# Mutating a nanobody against a Ruminococcus DeoR family regulator

The target is a DeoR family transcriptional regulator from Ruminococcus.

Target sequence: MGLVERREEILKLLISRRKSTVPILMHEFHVSEKTIRRDIRALMLKYPLETFSGNGGGVQIPEWYAPNKNLLSKEEVTVLEELLQKADVYQSRILKQILARFGPDTYRPYKA

Starting nanobody, numbered sequentially along the chain: EVQLVESGGGLVQPGGSLTLSCAASGFTLSDIAVAWYRQAPGKKRELVAGIFVGNSIFYMDSVKGRFTISRDNAKNSVYLQMNSLRAEDTAVYYCATKVEEDDDVRQVWGQGTLVTVSS

All structures and outcomes here are computed rather than measured, so read every effect on binding as a prediction.

## Round 1: S56→N

As a result of S56→N, predicted affinity is neither gained nor lost. Serine at this CDR2 position only grazes target Y65 and P67, and asparagine, another small polar residue, does the same. The starting design remains the current lead.

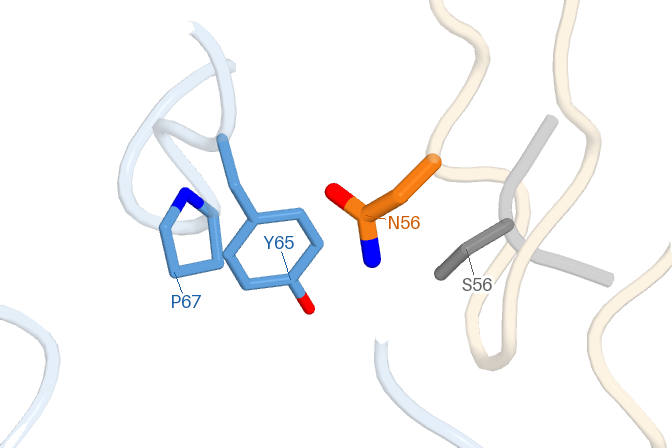
S56→N beside target Y65 and P67, with the old side chain gray, the new one orange and target residues blue. Each close-up shows one of several predicted models, with close polar atoms joined by dashes; the text counts only contacts that most of the models share.

## Round 2: K98→R

If the binder takes on K98→R, its engagement with the target will likely be enhanced. The CDR3 lysine hardly reaches target M44, L45 and L49. Arginine hydrogen-bonds to the backbone of target M44 and L49, rests against M44 and L45, and forms a salt bridge with E50.

Its flat guanidinium group can donate hydrogen bonds in several directions, which plausibly suits this cluster of backbone carbonyls. This variant becomes the current lead.

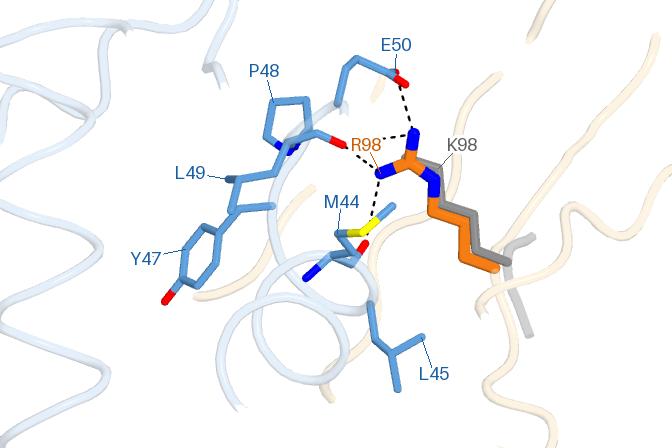
K98→R with target M44, L45, L49 and E50.

## Round 3: R98→H, V99→Y, E100→R

Per the model, combining R98→H, V99→Y and E100→R probably lowers affinity sharply. No reliable pose emerges, so only the old contacts offer clues. Histidine is likely too short to replace arginine's network, while E100→R puts a positive charge where the binder had a salt bridge to target R41. Binder V99 only skims target L45 in the current lead, which stays.

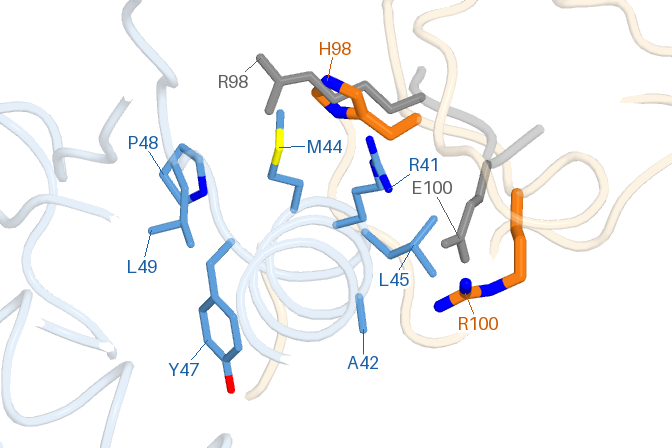
R98→H and E100→R near target R41, M44, L45 and L49.

## Round 4: D31→W, V53→S, R98→T

With D31→W, V53→S and R98→T, much of the predicted affinity is lost. The binder can no longer be placed with confidence. Threonine lacks arginine's reach, serine offers less nonpolar surface than valine to target K46 and Y47, and tryptophan adds bulk near target K46. Their separate effects are unknown, and none is kept.

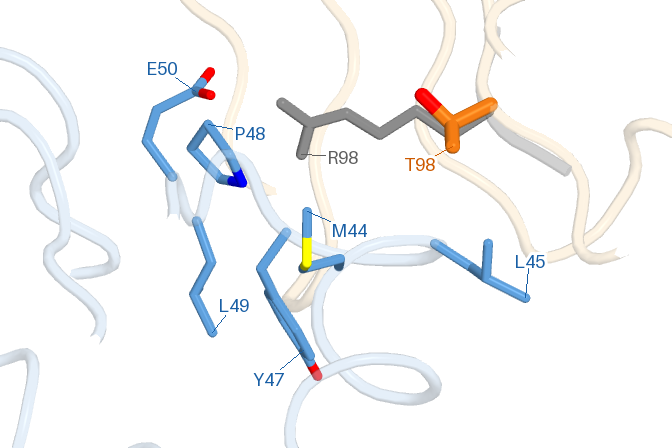
R98→T laid onto the earlier design's pose, beside target M44, L45, L49 and E50.

## Round 5: F52→W, F58→L, R98→K

If the binder takes on F52→W, F58→L and R98→K, engagement will likely be severely impaired. In the current lead, F52 lies against target Y47, P48, W64 and Y65, and F58 also meets target W64. The variant has no dependable pose and is dropped. Restoring lysine undoes round 2, and resizing both phenylalanines may also spoil the fit to this aromatic patch.

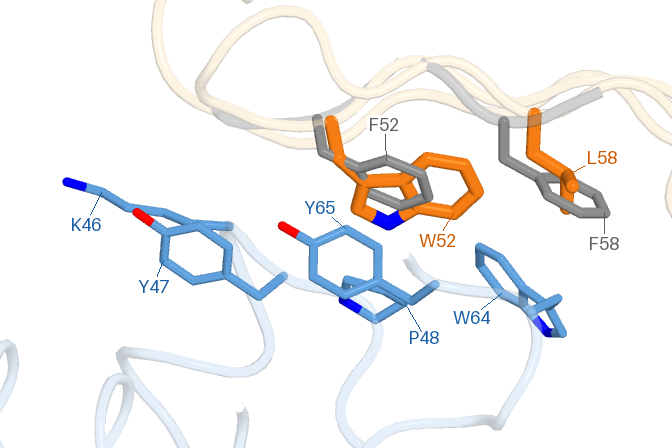
F52→W and F58→L with target Y47, P48, W64 and Y65.

## Round 6: D31→G, I32→L, G54→D

Per the model, D31→G, I32→L and G54→D together probably leave affinity about the same. Binder L32 settles onto target L45, while position 31 stays peripheral. Where glycine had no steady contact, D54 meets target Y47 and hydrogen-bonds to target Y65. However, binder V53 loses its packing against target Y47, which may offset these additions. The current lead is unchanged.

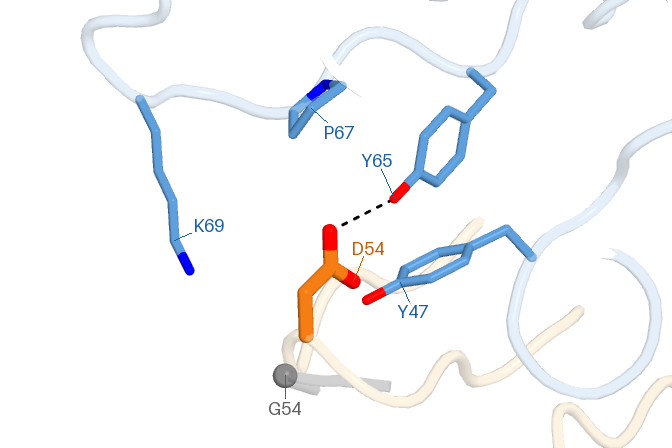
G54→D near target Y47, Y65, P67 and K69.

## Round 7: A33→F, R98→Y, D103→W

As a result of A33→F, R98→Y and D103→W, computed affinity falls steeply. With no trustworthy pose, the reasons are guesses. Binder A33 sits close enough to share a backbone hydrogen bond with target L45, so phenylalanine may not fit. The other two mutations remove the charges that pair with target E50 and R41. The set is discarded.

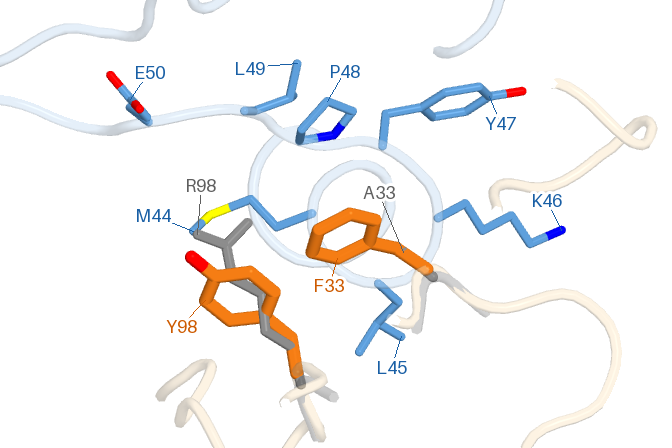
R98→Y and A33→F with target M44, L45, K46 and E50.

## Round 8: F52→Y

If the binder takes on F52→Y, its engagement will likely be preserved. The ring still covers target Y47, P48 and W64, though no longer Y65. The added hydroxyl finds no hydrogen bond on the target, suggesting that the ring does the work. The current lead keeps F52.

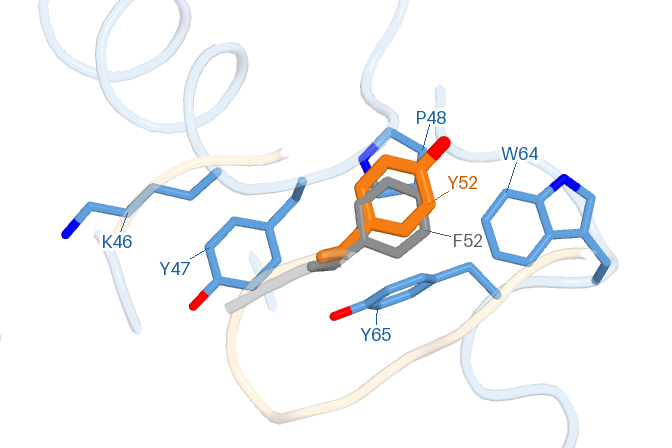
F52→Y among target Y47, P48, W64 and Y65.

## Round 9: F58→V

Per the model, F58→V probably lowers affinity for the target. Valine still touches target W64, and binder M60 joins it there. Elsewhere, packing is lost between binder F52 and target Y47, and between binder E100 and target R41. The larger ring may help seat the whole nanobody, and F58 stays.

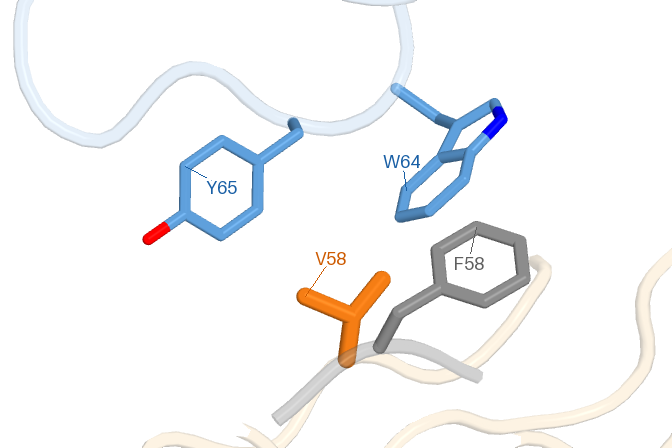
F58→V beside target W64 and Y65.

## Round 10: V53→G

As a result of V53→G, the binder gains predicted affinity. Glycine gives up valine's packing against target K46 and Y47 but retains the backbone hydrogen bond with K46. Meanwhile, binder D31 comes to rest on target K46, S56 hydrogen-bonds to target Y65, and R98 adds a bond to the backbone of target Y47.

Removing the side chain seems to let the surrounding loops fit better. G53 joins R98 in the current lead.

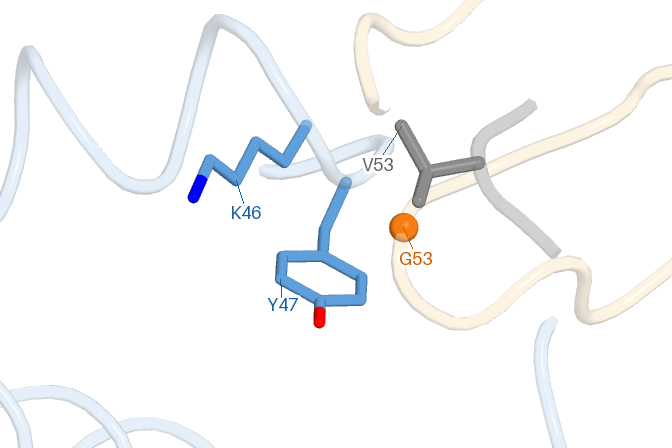
V53→G next to target K46 and Y47.

## Round 11: D104→E

With D104→E, engagement with the target will likely be preserved. Either acid at this CDR3 position makes only glancing contact with target R41, so the extra methylene brings no new salt bridge. The mutation is not carried forward.

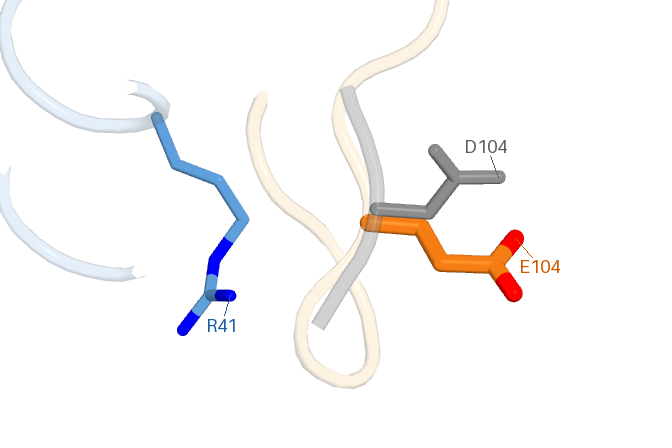
D104→E near target R41.

## Round 12: R98→F

Per the model, R98→F probably causes a large drop in affinity. No convincing pose remains, and here a single mutation is responsible. Phenylalanine could in principle lie against target M44 and L45, but its ring cannot hydrogen-bond to the backbone of target M44, Y47 and L49. That argues for the importance of arginine's polar tip, and R98 stays.

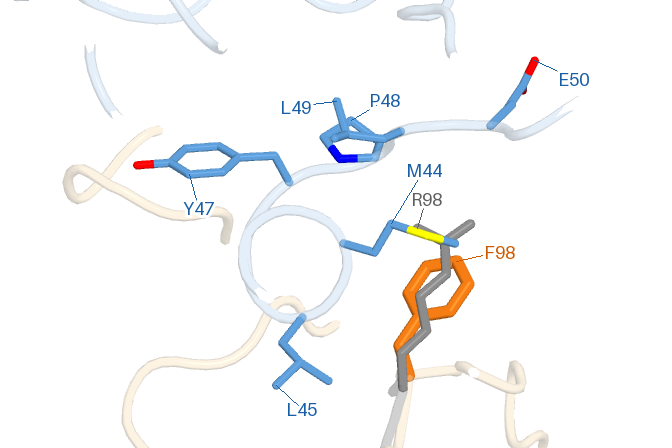
R98→F with target M44, L45, Y47 and L49.

## Round 13: G53→M

As a result of G53→M, modeled affinity is lost. Methionine keeps the backbone bond to target K46 and, like valine, leans on K46 and Y47. But binder D31 loses its packing and salt bridge with target K46, and binder F52 parts from target Y65. Bulk here apparently costs the neighbors more than it adds, so the current lead keeps glycine.

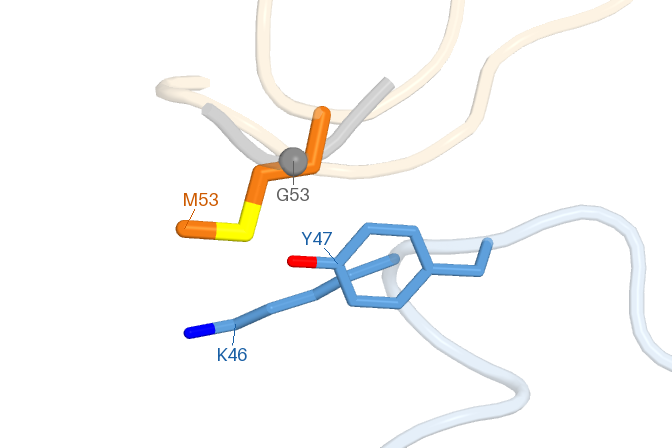
G53→M next to target K46 and Y47.

## Round 14: E100→L

If the binder takes on E100→L, engagement will likely stay about level. Leucine lies against target R41 and L45 as glutamate does, without the salt bridge. Binder D103 also trades its salt bridge to target R41 for a backbone-mediated hydrogen bond. Packing may therefore matter more than charge pairing here. The current lead retains E100.

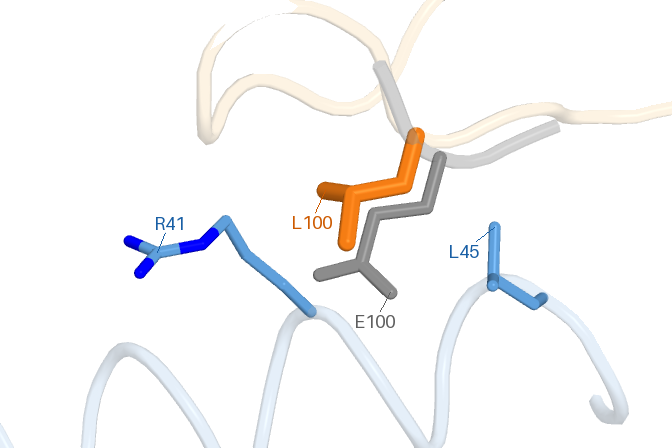
E100→L beside target R41 and L45.

## Round 15: I32→L, G54→D, S56→Y

Per the model, combining I32→L, G54→D and S56→Y probably boosts affinity. Where serine engaged only target Y65, Y56 spreads across target W64, Y65, A66 and P67, hydrogen-bonding to the backbone of W64 and A66. Binder D54 gains packing and a hydrogen bond with target Y47. In exchange, position 32 eases off target L45, binder D31 releases target K46, and binder F52 loses target Y65.

I32→L and G54→D brought no net gain in round 6, which hints that tyrosine's broad ring and hydroxyl make the difference. The background differs, though, and S56→Y is not tested alone. All three enter the current lead.

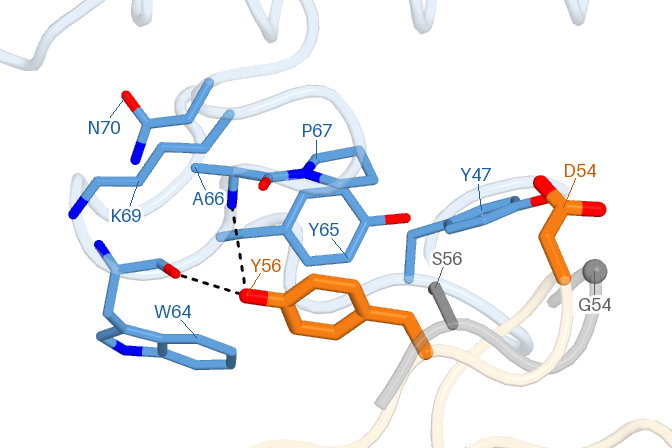
S56→Y and G54→D with target Y47, W64, Y65, A66 and P67.

## Round 16: Y56→S, F58→Y, R98→L

As a result of Y56→S, F58→Y and R98→L, a great deal of predicted affinity is lost. Serine merely brushes target Y65. Leucine keeps contact with target M44 but none of arginine's hydrogen bonds or its salt bridge. Binder Y58 still meets target W64, although framework L47 no longer does.

Nearby, binder D54 switches its hydrogen bond from target Y47 to Y65, and binder L32 replaces E100 against target L45. Stripping two hydrogen-bond networks at once is a plausible cause of the drop. The current lead stands.

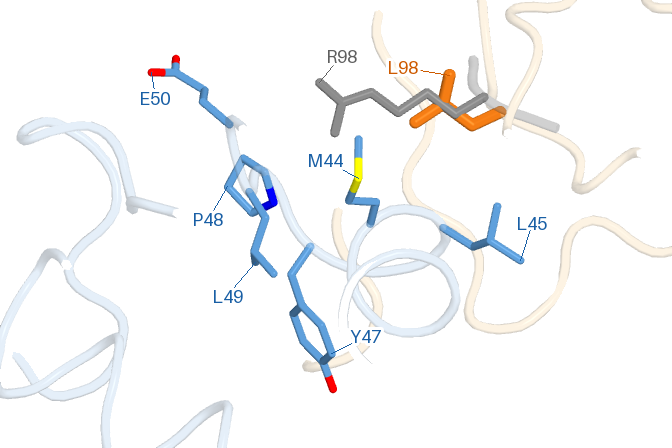
R98→L with target M44, L45, Y47, L49 and E50.

## Round 17: V105→G

If the binder takes on V105→G, its engagement will likely be impaired. Valine nestles against target R41, M44 and L45, whereas glycine scarcely reaches R41. Binder R98 also loses its bonds to the backbone of target M44 and L49 and its salt bridge with E50. Valine thus appears both to cover the target helix and to brace the arginine, and it is retained.

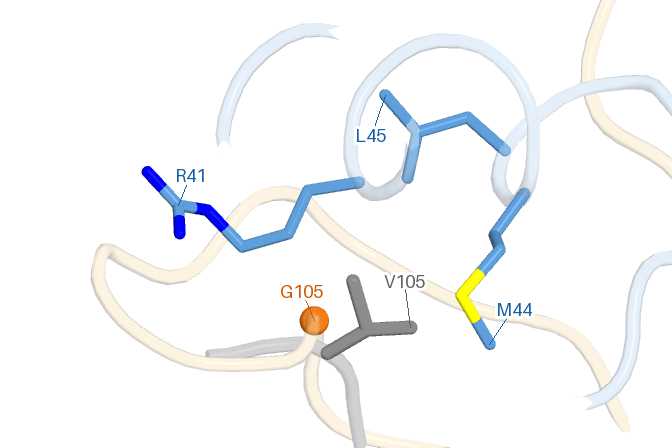
V105→G beside target R41, M44 and L45.

## The best design and what the target wants

The best design is the lead from round 15, carrying I32→L, V53→G, G54→D, S56→Y and K98→R. It is predicted to bind far better than the starting nanobody, and its interface is modeled with confidence.

Final sequence: EVQLVESGGGLVQPGGSLTLSCAASGFTLSDLAVAWYRQAPGKKRELVAGIFGDNYIFYMDSVKGRFTISRDNAKNSVYLQMNSLRAEDTAVYYCATRVEEDDDVRQVWGQGTLVTVSS

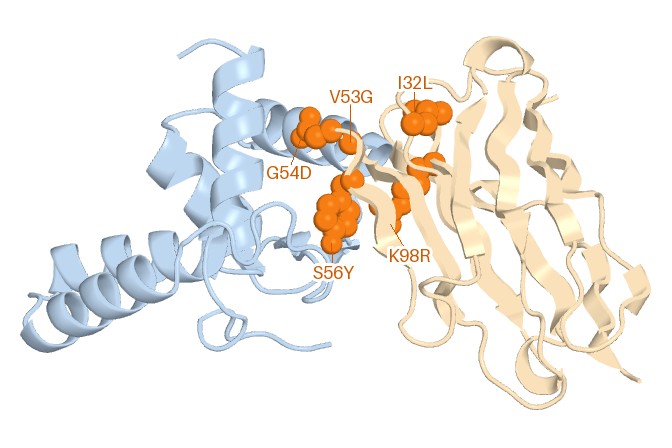
The final complex, with the target pale blue, the binder pale orange and side chains that differ from the start as orange spheres.

Above all, the predictions favor arginine at binder position 98, bonded to the backbone of target M44, Y47 and L49 and paired with E50. They also favor side chains that cover the adjoining target helix: valine at 105, and glutamate or leucine at 100.

On the target's aromatic loops, they favor rings: phenylalanine or tyrosine at binder position 52, phenylalanine at 58, and tyrosine at 56, introduced alongside D54 and L32. Small residues suit the spots where the backbones meet, with binder G53 at target K46 and, less directly tested, binder A33 at target L45.

The changes to avoid are replacing R98, adding bulk at 53, and shrinking F58 or V105. Judge each mutation by its neighbors too, since in these models a side chain can gain contacts of its own while the interface as a whole weakens.